# A minibinder against a 2-hydroxyacid dehydrogenase domain

Our target was a D-isomer specific 2-hydroxyacid dehydrogenase catalytic domain-containing protein, possibly just one domain of it.

Target sequence: MAKPKVFITRQLPTELASLEQIVTLEVWRQRQPPPYEVLLEKVKTIDGLLCLLTDRIDCQLIEAATSLKVISIMAVGYDNIDISAATARHIPVGYTPGVLTDAT

Starting minibinder, 77 residues: QEVLVKFVPIKSKDDPIPKVKGVYGEDPGTVEIELLSPNLIRADLDPKKSKKSALYLIVLDFNGEDKLFFVFVEFSN

The two are predicted to dock like this:
């Protein structure tokens, strides 16, 4: 199986070299988030998307992302993602809820 | 450092519990993964070298299919 292609919608302050042994990474390098039209084009050929709450992941984008298998969001929520559309395509969305606050 | 990762839209309680196939990252150190439910992971990540942040890739086996999840962590150093 060819290495999965993953688009990351922002630069991260971390080394990525070891992950490129497992996946092919394309990183958005500008300070502003990718414009919707750019994101819509980028998702057409990827297997995974790593995004933020500032990225609009609506039904149109999910439909265009014909090879997309997973969405990871660097946030405690996913208000920007059309969950119904992702569910219809069997695309899981992973996020990091802030549940460590259960202490008194 | 402890992080929770939750998955949506896994809706069915009949879904098989995924299995962790691997965790990858730059010099990952100690990694402990616990599946709390079919759609919730607790990850305890303790890198070998002190660092401010890291991106990890968690590979799960969902009923014979590999799913790749990214977790970005900012460490309290």
């Amino acid at each position: 199986m060819a290495k999965p292609k993953v688009f990351i919608t922002r630069q991260l302050p971390t080394e990525l070299a070891s992950l490129e042994q497992i996946v092919t990474l394309e990183v958005w390098r500008q300070r502003q988030p990718p414009p919707y039209e750019v994101l819509l084009e980028k998702v057409k050929t990827i297997d995974g998307l790593l995004c933020l709450l500032t990225d609009r992941i609506d039904c149109q984008l999910i439909e265009a992302a014909t090879s997309l298998k997973v969405i990871s969001i660097m946030a405690v929520g996913y208000d920007n993602i059309d969950i119904s559309a992702a569910t219809a395509r069997h695309i899981p969305v992973g996020y990091t809820p802030g549940v460590l606050t259960d202490a008194t | 450092q402890e992080v929770l990762v939750k998955f949506v839209p896994i809706k069915s309680k009949d879904d098989p519990i995924p299995k962790v196939k691997g965790v990858y990252g730059e010099d990952p150190g100690t990694v402990e993964i616990e599946l709390l439910s079919p759609n919730l992971i607790r990850a305890d990540l303790d890198p070998k070298k002190s660092k401010k942040s890291a991106l990890y890739l968690i590979v799960l086996d969902f009923n014979g299919e590999d799913k790749l999840f990214f977790v970005f962590v900012e460490f309290s150093n």

The site on the target spanned a hydrophobic surface around Leu12, Leu16, Leu19 and Leu50, neighbouring polar residues such as Thr14 and Ser18, and the stretch from Pro92 to Leu100.

Every structure and change in binding here came from computation, not experiment. Mutations were always in the binder, and each variant was compared with the best design so far, the template.

## 1. Positions 25, 67, 70 and 71

Combining Gly25 to Phe, Lys67 to Arg, Phe70 to Tyr and Val71 to Tyr was predicted to be highly detrimental to binding. No reliable complex emerged. Phe70 had nestled among the target's Val6, Leu19, Leu25 and Leu50, where a hydroxyl might be unwelcome.

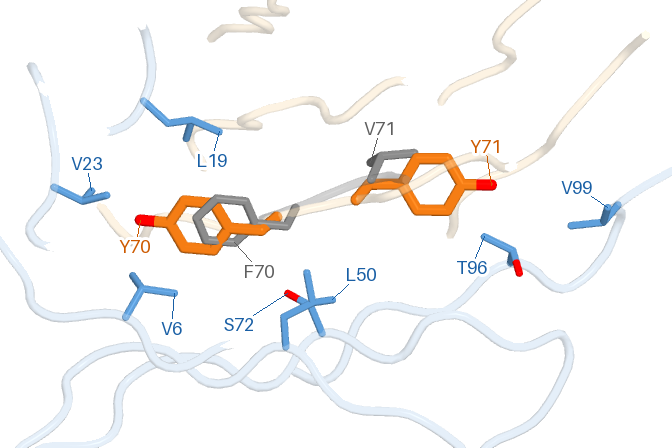
Phe70 to Tyr and Val71 to Tyr (old side chains gray, new orange) near target Val6, Leu19, Leu50 and Thr96 (blue). Throughout, dashed lines are the polar contacts of just the one model drawn; a bond that most other predictions lack is treated as absent in the text.

## 2. Positions 4 and 54

With Leu4 to Phe and Ala54 to Asp, the binder was expected to bind less strongly. Position 4 traded the target's Pro97 for Leu100. Asp54 hydrogen-bonded to target Thr14, but neighbouring Ser53 lost its bond to the target's Pro13 backbone, perhaps a poor exchange.

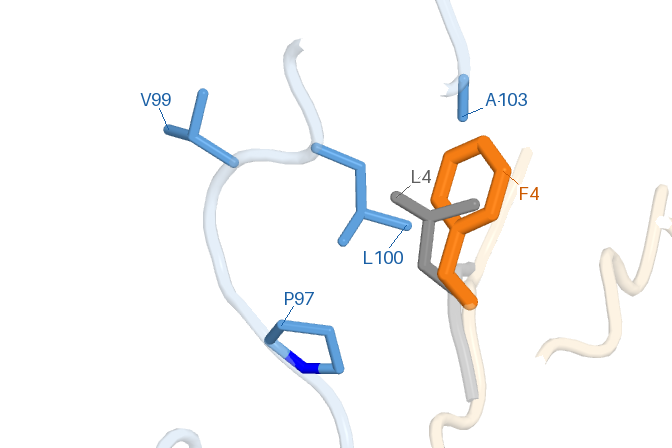
Leu4 to Phe near target Pro97 and Leu100.

## 3. Positions 26 and 57

Against the template, Glu26 to Leu with Leu57 to Trp sharply lowered predicted affinity. The binder's placement became uncertain. Leucine could not replace Glu26's side-chain hydrogen bond to target Ser18, and tryptophan may have been too bulky against target Leu19 and Ile22.

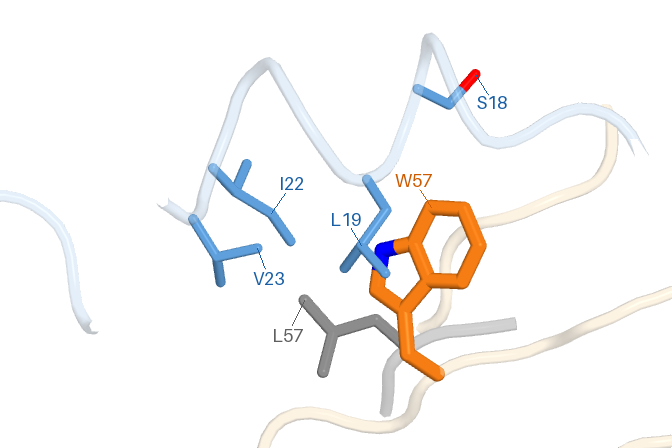
Leu57 to Trp near target Leu19 and Ile22.

## 4. Positions 3 and 72

Val3 to Glu with Phe72 to Met weakened the modelled association. Glu3 gave up valine's contact with target Thr96. Met72 still reached target Met74, but exchanged Leu12 and Pro13 for Thr14, so reduced nonpolar contact was a plausible cause.

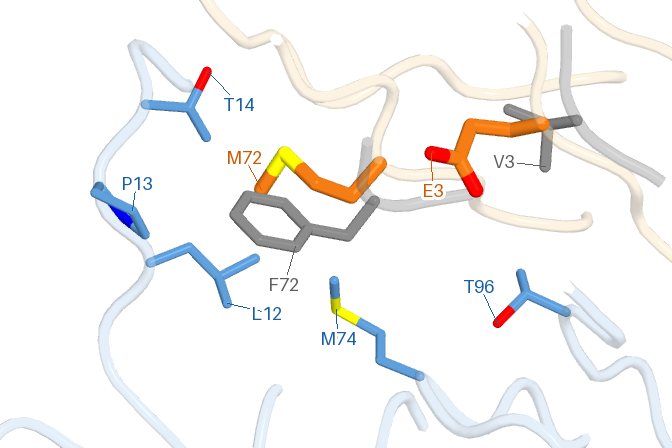
Phe72 to Met and Val3 to Glu, with target Leu12, Pro13, Met74 and Thr96.

## 5. Positions 2 and 24

For Glu2 to Asp with Tyr24 to Phe, the prediction was essentially unaltered binding, and the template stayed. Glu2 had only grazed target Leu100. Either ring at position 24 rested on target Ile22, suggesting that the hydroxyl added little.

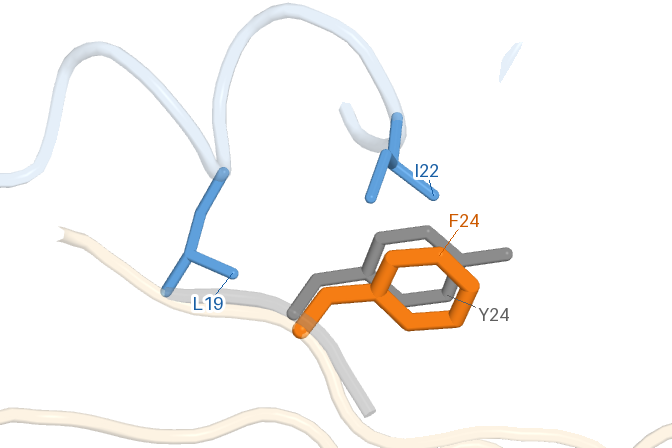
Tyr24 to Phe beside target Leu19 and Ile22.

## 6. Positions 4, 54, 55 and 72

Together, Leu4 to Asn, Ala54 to Val, Leu55 to Gln and Phe72 to Asn were computed to be very detrimental. No dependable binding mode remained. Leu55 had sat among the target's Leu12, Leu16, Leu19 and Leu50, with Phe72 nearby. Amides there probably shed water without finding hydrogen-bond partners.

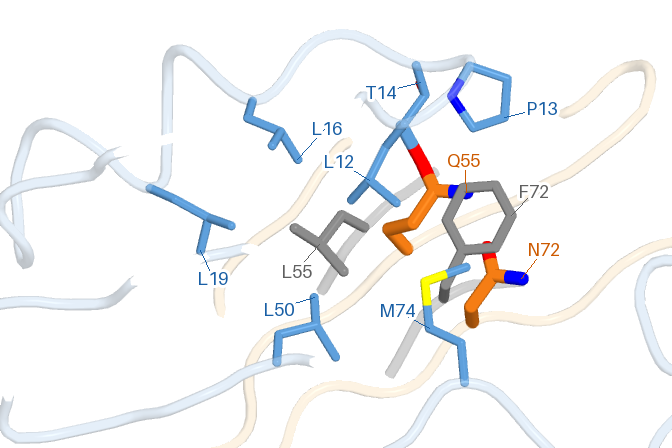
Leu55 to Gln and Phe72 to Asn near target Leu12, Leu16, Leu19 and Met74.

## 7. Positions 6 and 53

Given Lys6 to Met and Ser53 to Asn, the binder was expected to bind about as strongly, so neither was kept. The backbone bond to target Tyr95 passed from position 6 to Val5, suggesting a slipped strand. Position 53 switched its hydrogen bond from target Pro13 to Thr14.

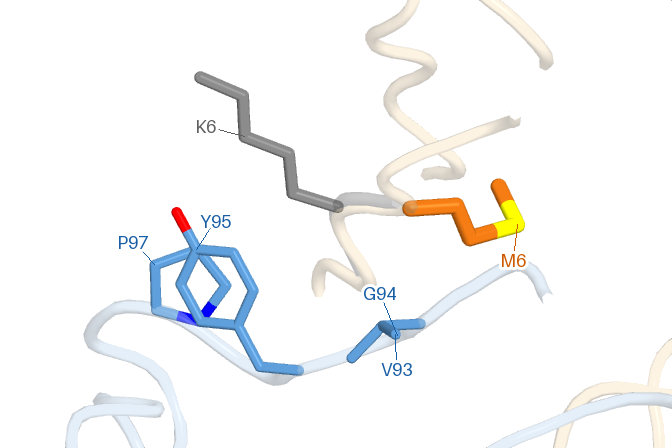
Lys6 to Met beside target Val93, Gly94, Tyr95 and Pro97.

## 8. Positions 24 and 26

Tyr24 to Asp with Glu26 to Leu lowered predicted affinity. Asp24 still touched target Ile22, setting a charge against a greasy side chain. Leu26 lost glutamate's hydrogen bonds to target Ser18. Either could have been costly.

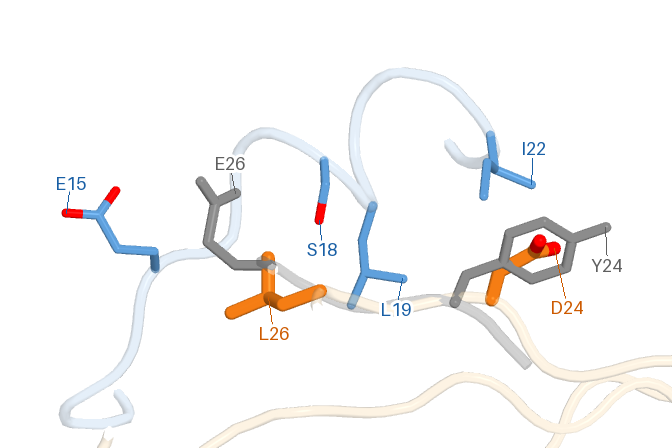
Glu26 to Leu and Tyr24 to Asp near target Ser18 and Ile22.

## 9. Positions 54 and 69

Ala54 to Tyr with Phe69 to Thr greatly weakened the modelled association, leaving no trustworthy pose. Phe69 had covered the target's Val70, Pro92 and Gly94, probably too broad a patch for threonine. Tyr54 might also have crowded target Thr14.

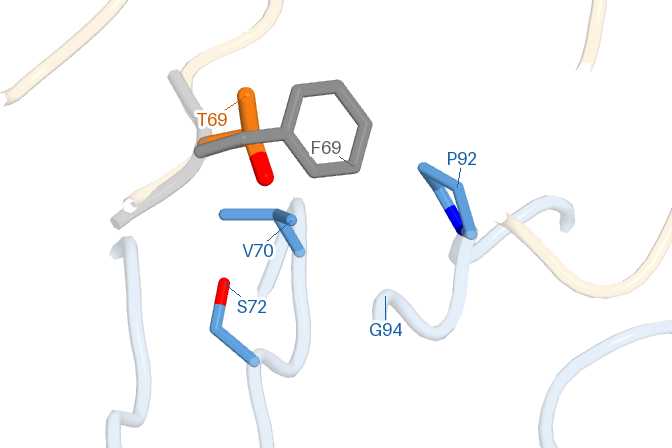
Phe69 to Thr near target Val70, Pro92 and Gly94.

## 10. Positions 53, 68, 69 and 72

For Ser53 to Asn, Leu68 to Val, Phe69 to Leu and Phe72 to Leu, the forecast was severely impaired binding. Val68 let go of target Pro4, Leu69 only brushed target Val70, and Leu72 found no lasting partner. Shrinking these side chains together apparently loosened their strand's grip.

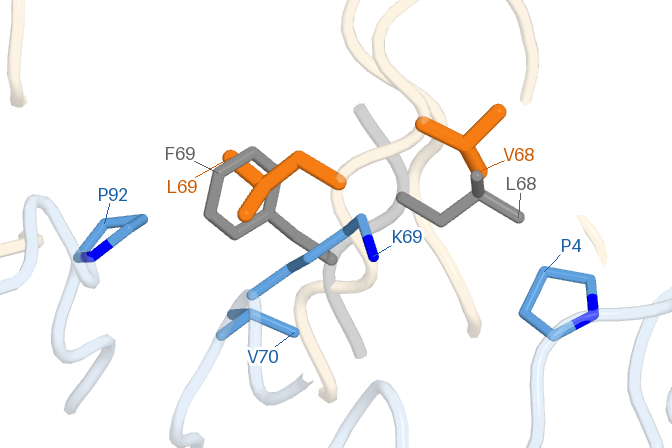
Phe69 to Leu and Leu68 to Val near target Pro4, Val70 and Pro92, with the old binder overlaid on the new pose.

## 11. Positions 4, 5, 25 and 72

Leu4 to Phe, Val5 to Leu, Gly25 to Ala and Phe72 to Pro were jointly predicted to be beneficial, and this became the template. Phe4 now spanned the target's Pro97 and Leu100, while Leu5 settled on its Gly94. That packing may have outweighed the losses: Ala25 dropped a backbone bond to target Ser18, and Pro72 retained only target Met74. Phe4 had also appeared in the unfavourable variant 2, so its companions evidently mattered.

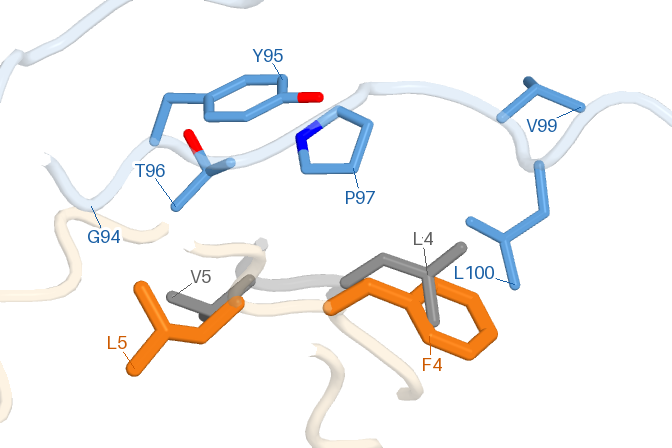
Leu4 to Phe and Val5 to Leu along target Gly94, Pro97 and Leu100.

## 12. Positions 7 and 10

With Phe7 to Ile and Ile10 to Glu, the binder was expected to bind more strongly, and both were carried forward. Local contacts did not explain this: position 7 remained marginal, and Glu10 gave up packing against target His90 and Pro92. Elsewhere, the backbones of binder Ala25 and Glu26 regained bonds to target Ser18.

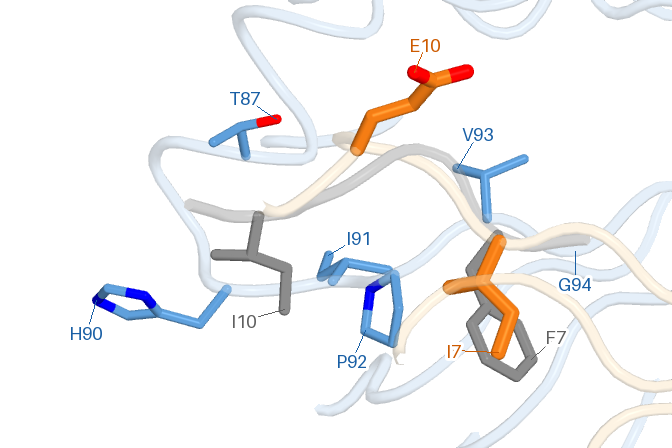
Phe7 to Ile and Ile10 to Glu near target His90, Pro92 and Val93.

## 13. Positions 4, 8, 26 and 47

Phe4 to Lys, Val8 to Asn, Glu26 to Ser and Pro47 to Val cut predicted affinity steeply. Lys4 lost the ring's packing on target Pro97 and Leu100. Asn8 hydrogen-bonded to target Tyr78 where valine had packed, and Ser26 left target Ser18 for Thr14. These polar contacts seemed poor substitutes. Position 47 stayed off the interface.

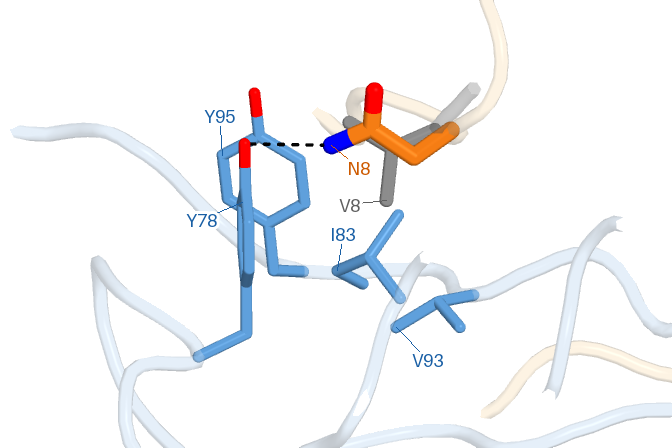
Val8 to Asn near target Tyr78 and Val93.

## 14. Positions 4, 54, 55 and 72

Phe4 to Ser, Ala54 to Ser, Leu55 to Tyr and Pro72 to Val greatly weakened the computed association. Tyr55 abandoned the target's Leu12, Leu19 and Leu50 and hydrogen-bonded to its Ser18, suggesting a poor fit among the leucines. Ser4 lost target Leu100, while Val72 kept target Met74.

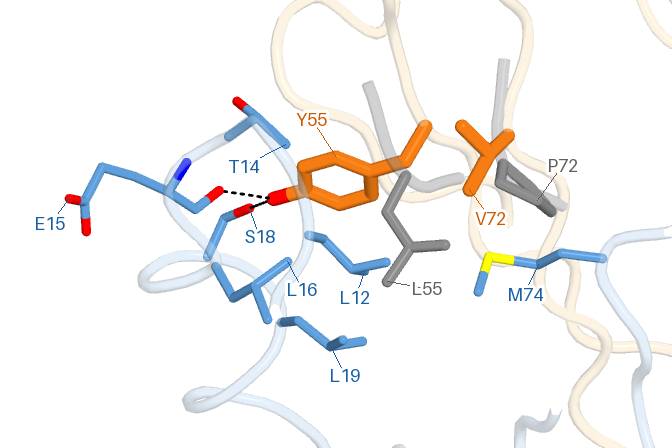
Leu55 to Tyr and Pro72 to Val near target Leu16, Ser18 and Met74.

## 15. Positions 7 and 67

For Ile7 to Leu with Lys67 to His, the model indicated impaired binding. Position 7 remained peripheral. His67 still lay on target Pro92 but lacked lysine's hydrogen bond to the target's Lys69 backbone, perhaps because it was shorter.

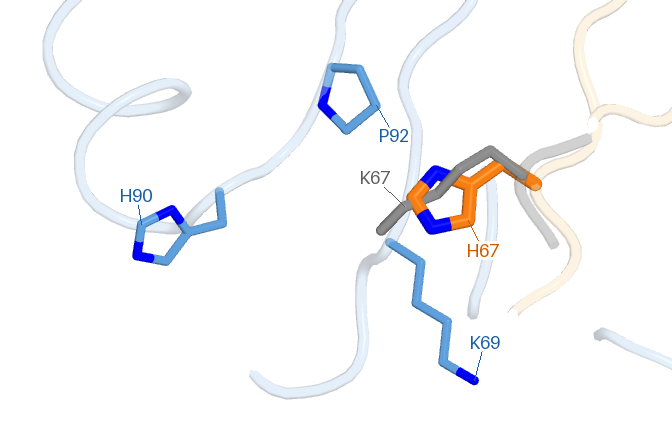
Lys67 to His near target Lys69 and Pro92.

## 16. Positions 53 and 62

Ser53 to Asn with Phe62 to Leu was predicted to be beneficial, giving a new template. Asn53 replaced serine's bond to target Pro13 with packing there and a backbone bond to target Thr14. Leu62 reached target Pro92, which phenylalanine had not steadily contacted. Asn53 had also featured in neutral and unfavourable variants, so it could not be credited alone.

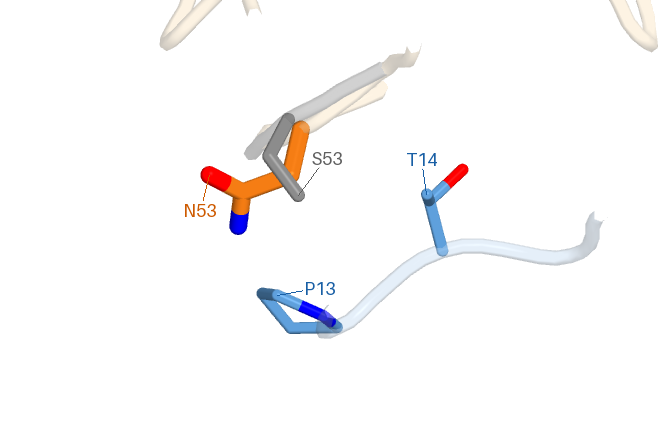
Ser53 to Asn beside target Pro13 and Thr14.

## 17. Positions 26 and 57

With Glu26 to Arg and Leu57 to Trp, the binder was expected to bind far less strongly. Arg26 removed a like-charge pairing with target Glu15 but forfeited hydrogen bonds to target Ala17 and Ser18. Trp57 moved from target Ile22 toward Leu12 and Leu16, possibly displacing binder Leu55, which lost its Leu16 contact.

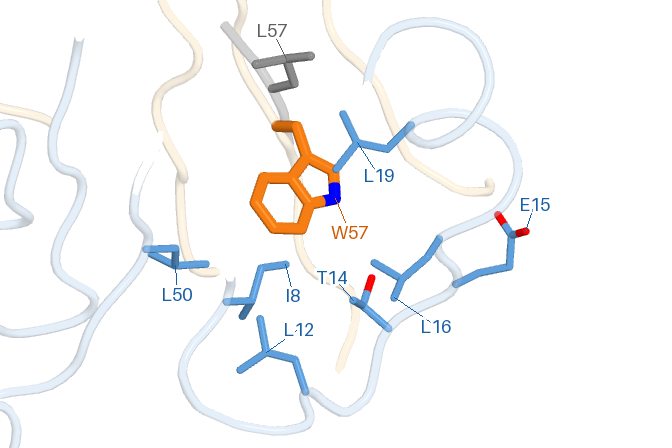
Leu57 to Trp among target Leu12, Leu16 and Leu19.

## What this target asks of a binder

The best design was variant 16, which inherited the mutations of variants 11 and 12. Its interface was modelled confidently, and its predicted binding was far better than at the start.

Final sequence: QEVFLKIVPEKSKDDPIPKVKGVYAEDPGTVEIELLSPNLIRADLDPKKSKKNALYLIVLDLNGEDKLFFVPVEFSN

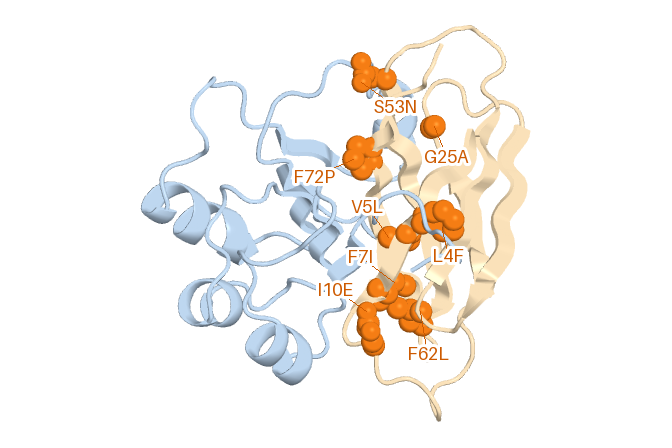
The final complex, with the target pale blue, the binder pale orange and side chains that differ from the start as orange spheres.

Mutations always came in groups, so preferences at single positions remained inferences. The predictions favored a hydrophobic centre, with binder Leu55, Leu57 and Phe70 against the target's leucine-rich surface, and Phe69 over its Val70, Pro92 and Gly94. Alongside, binder Lys6 and Val8 paired through their backbones with target Tyr95 and Val93, while Phe4 covered target Pro97 and Leu100.

At the rim, they favored an aromatic ring at binder position 24 against target Ile22, Glu26 bonding to target Ser18, and Lys67 reaching the target's Lys69 backbone. Binder Asn53, Leu62 and Pro72 suited their final context.

They argued against polar side chains at binder positions 4, 8 and 55, tryptophan at 57, smaller residues at 69, and replacing Glu26. New hydrogen bonds generally did not make up for lost nonpolar packing.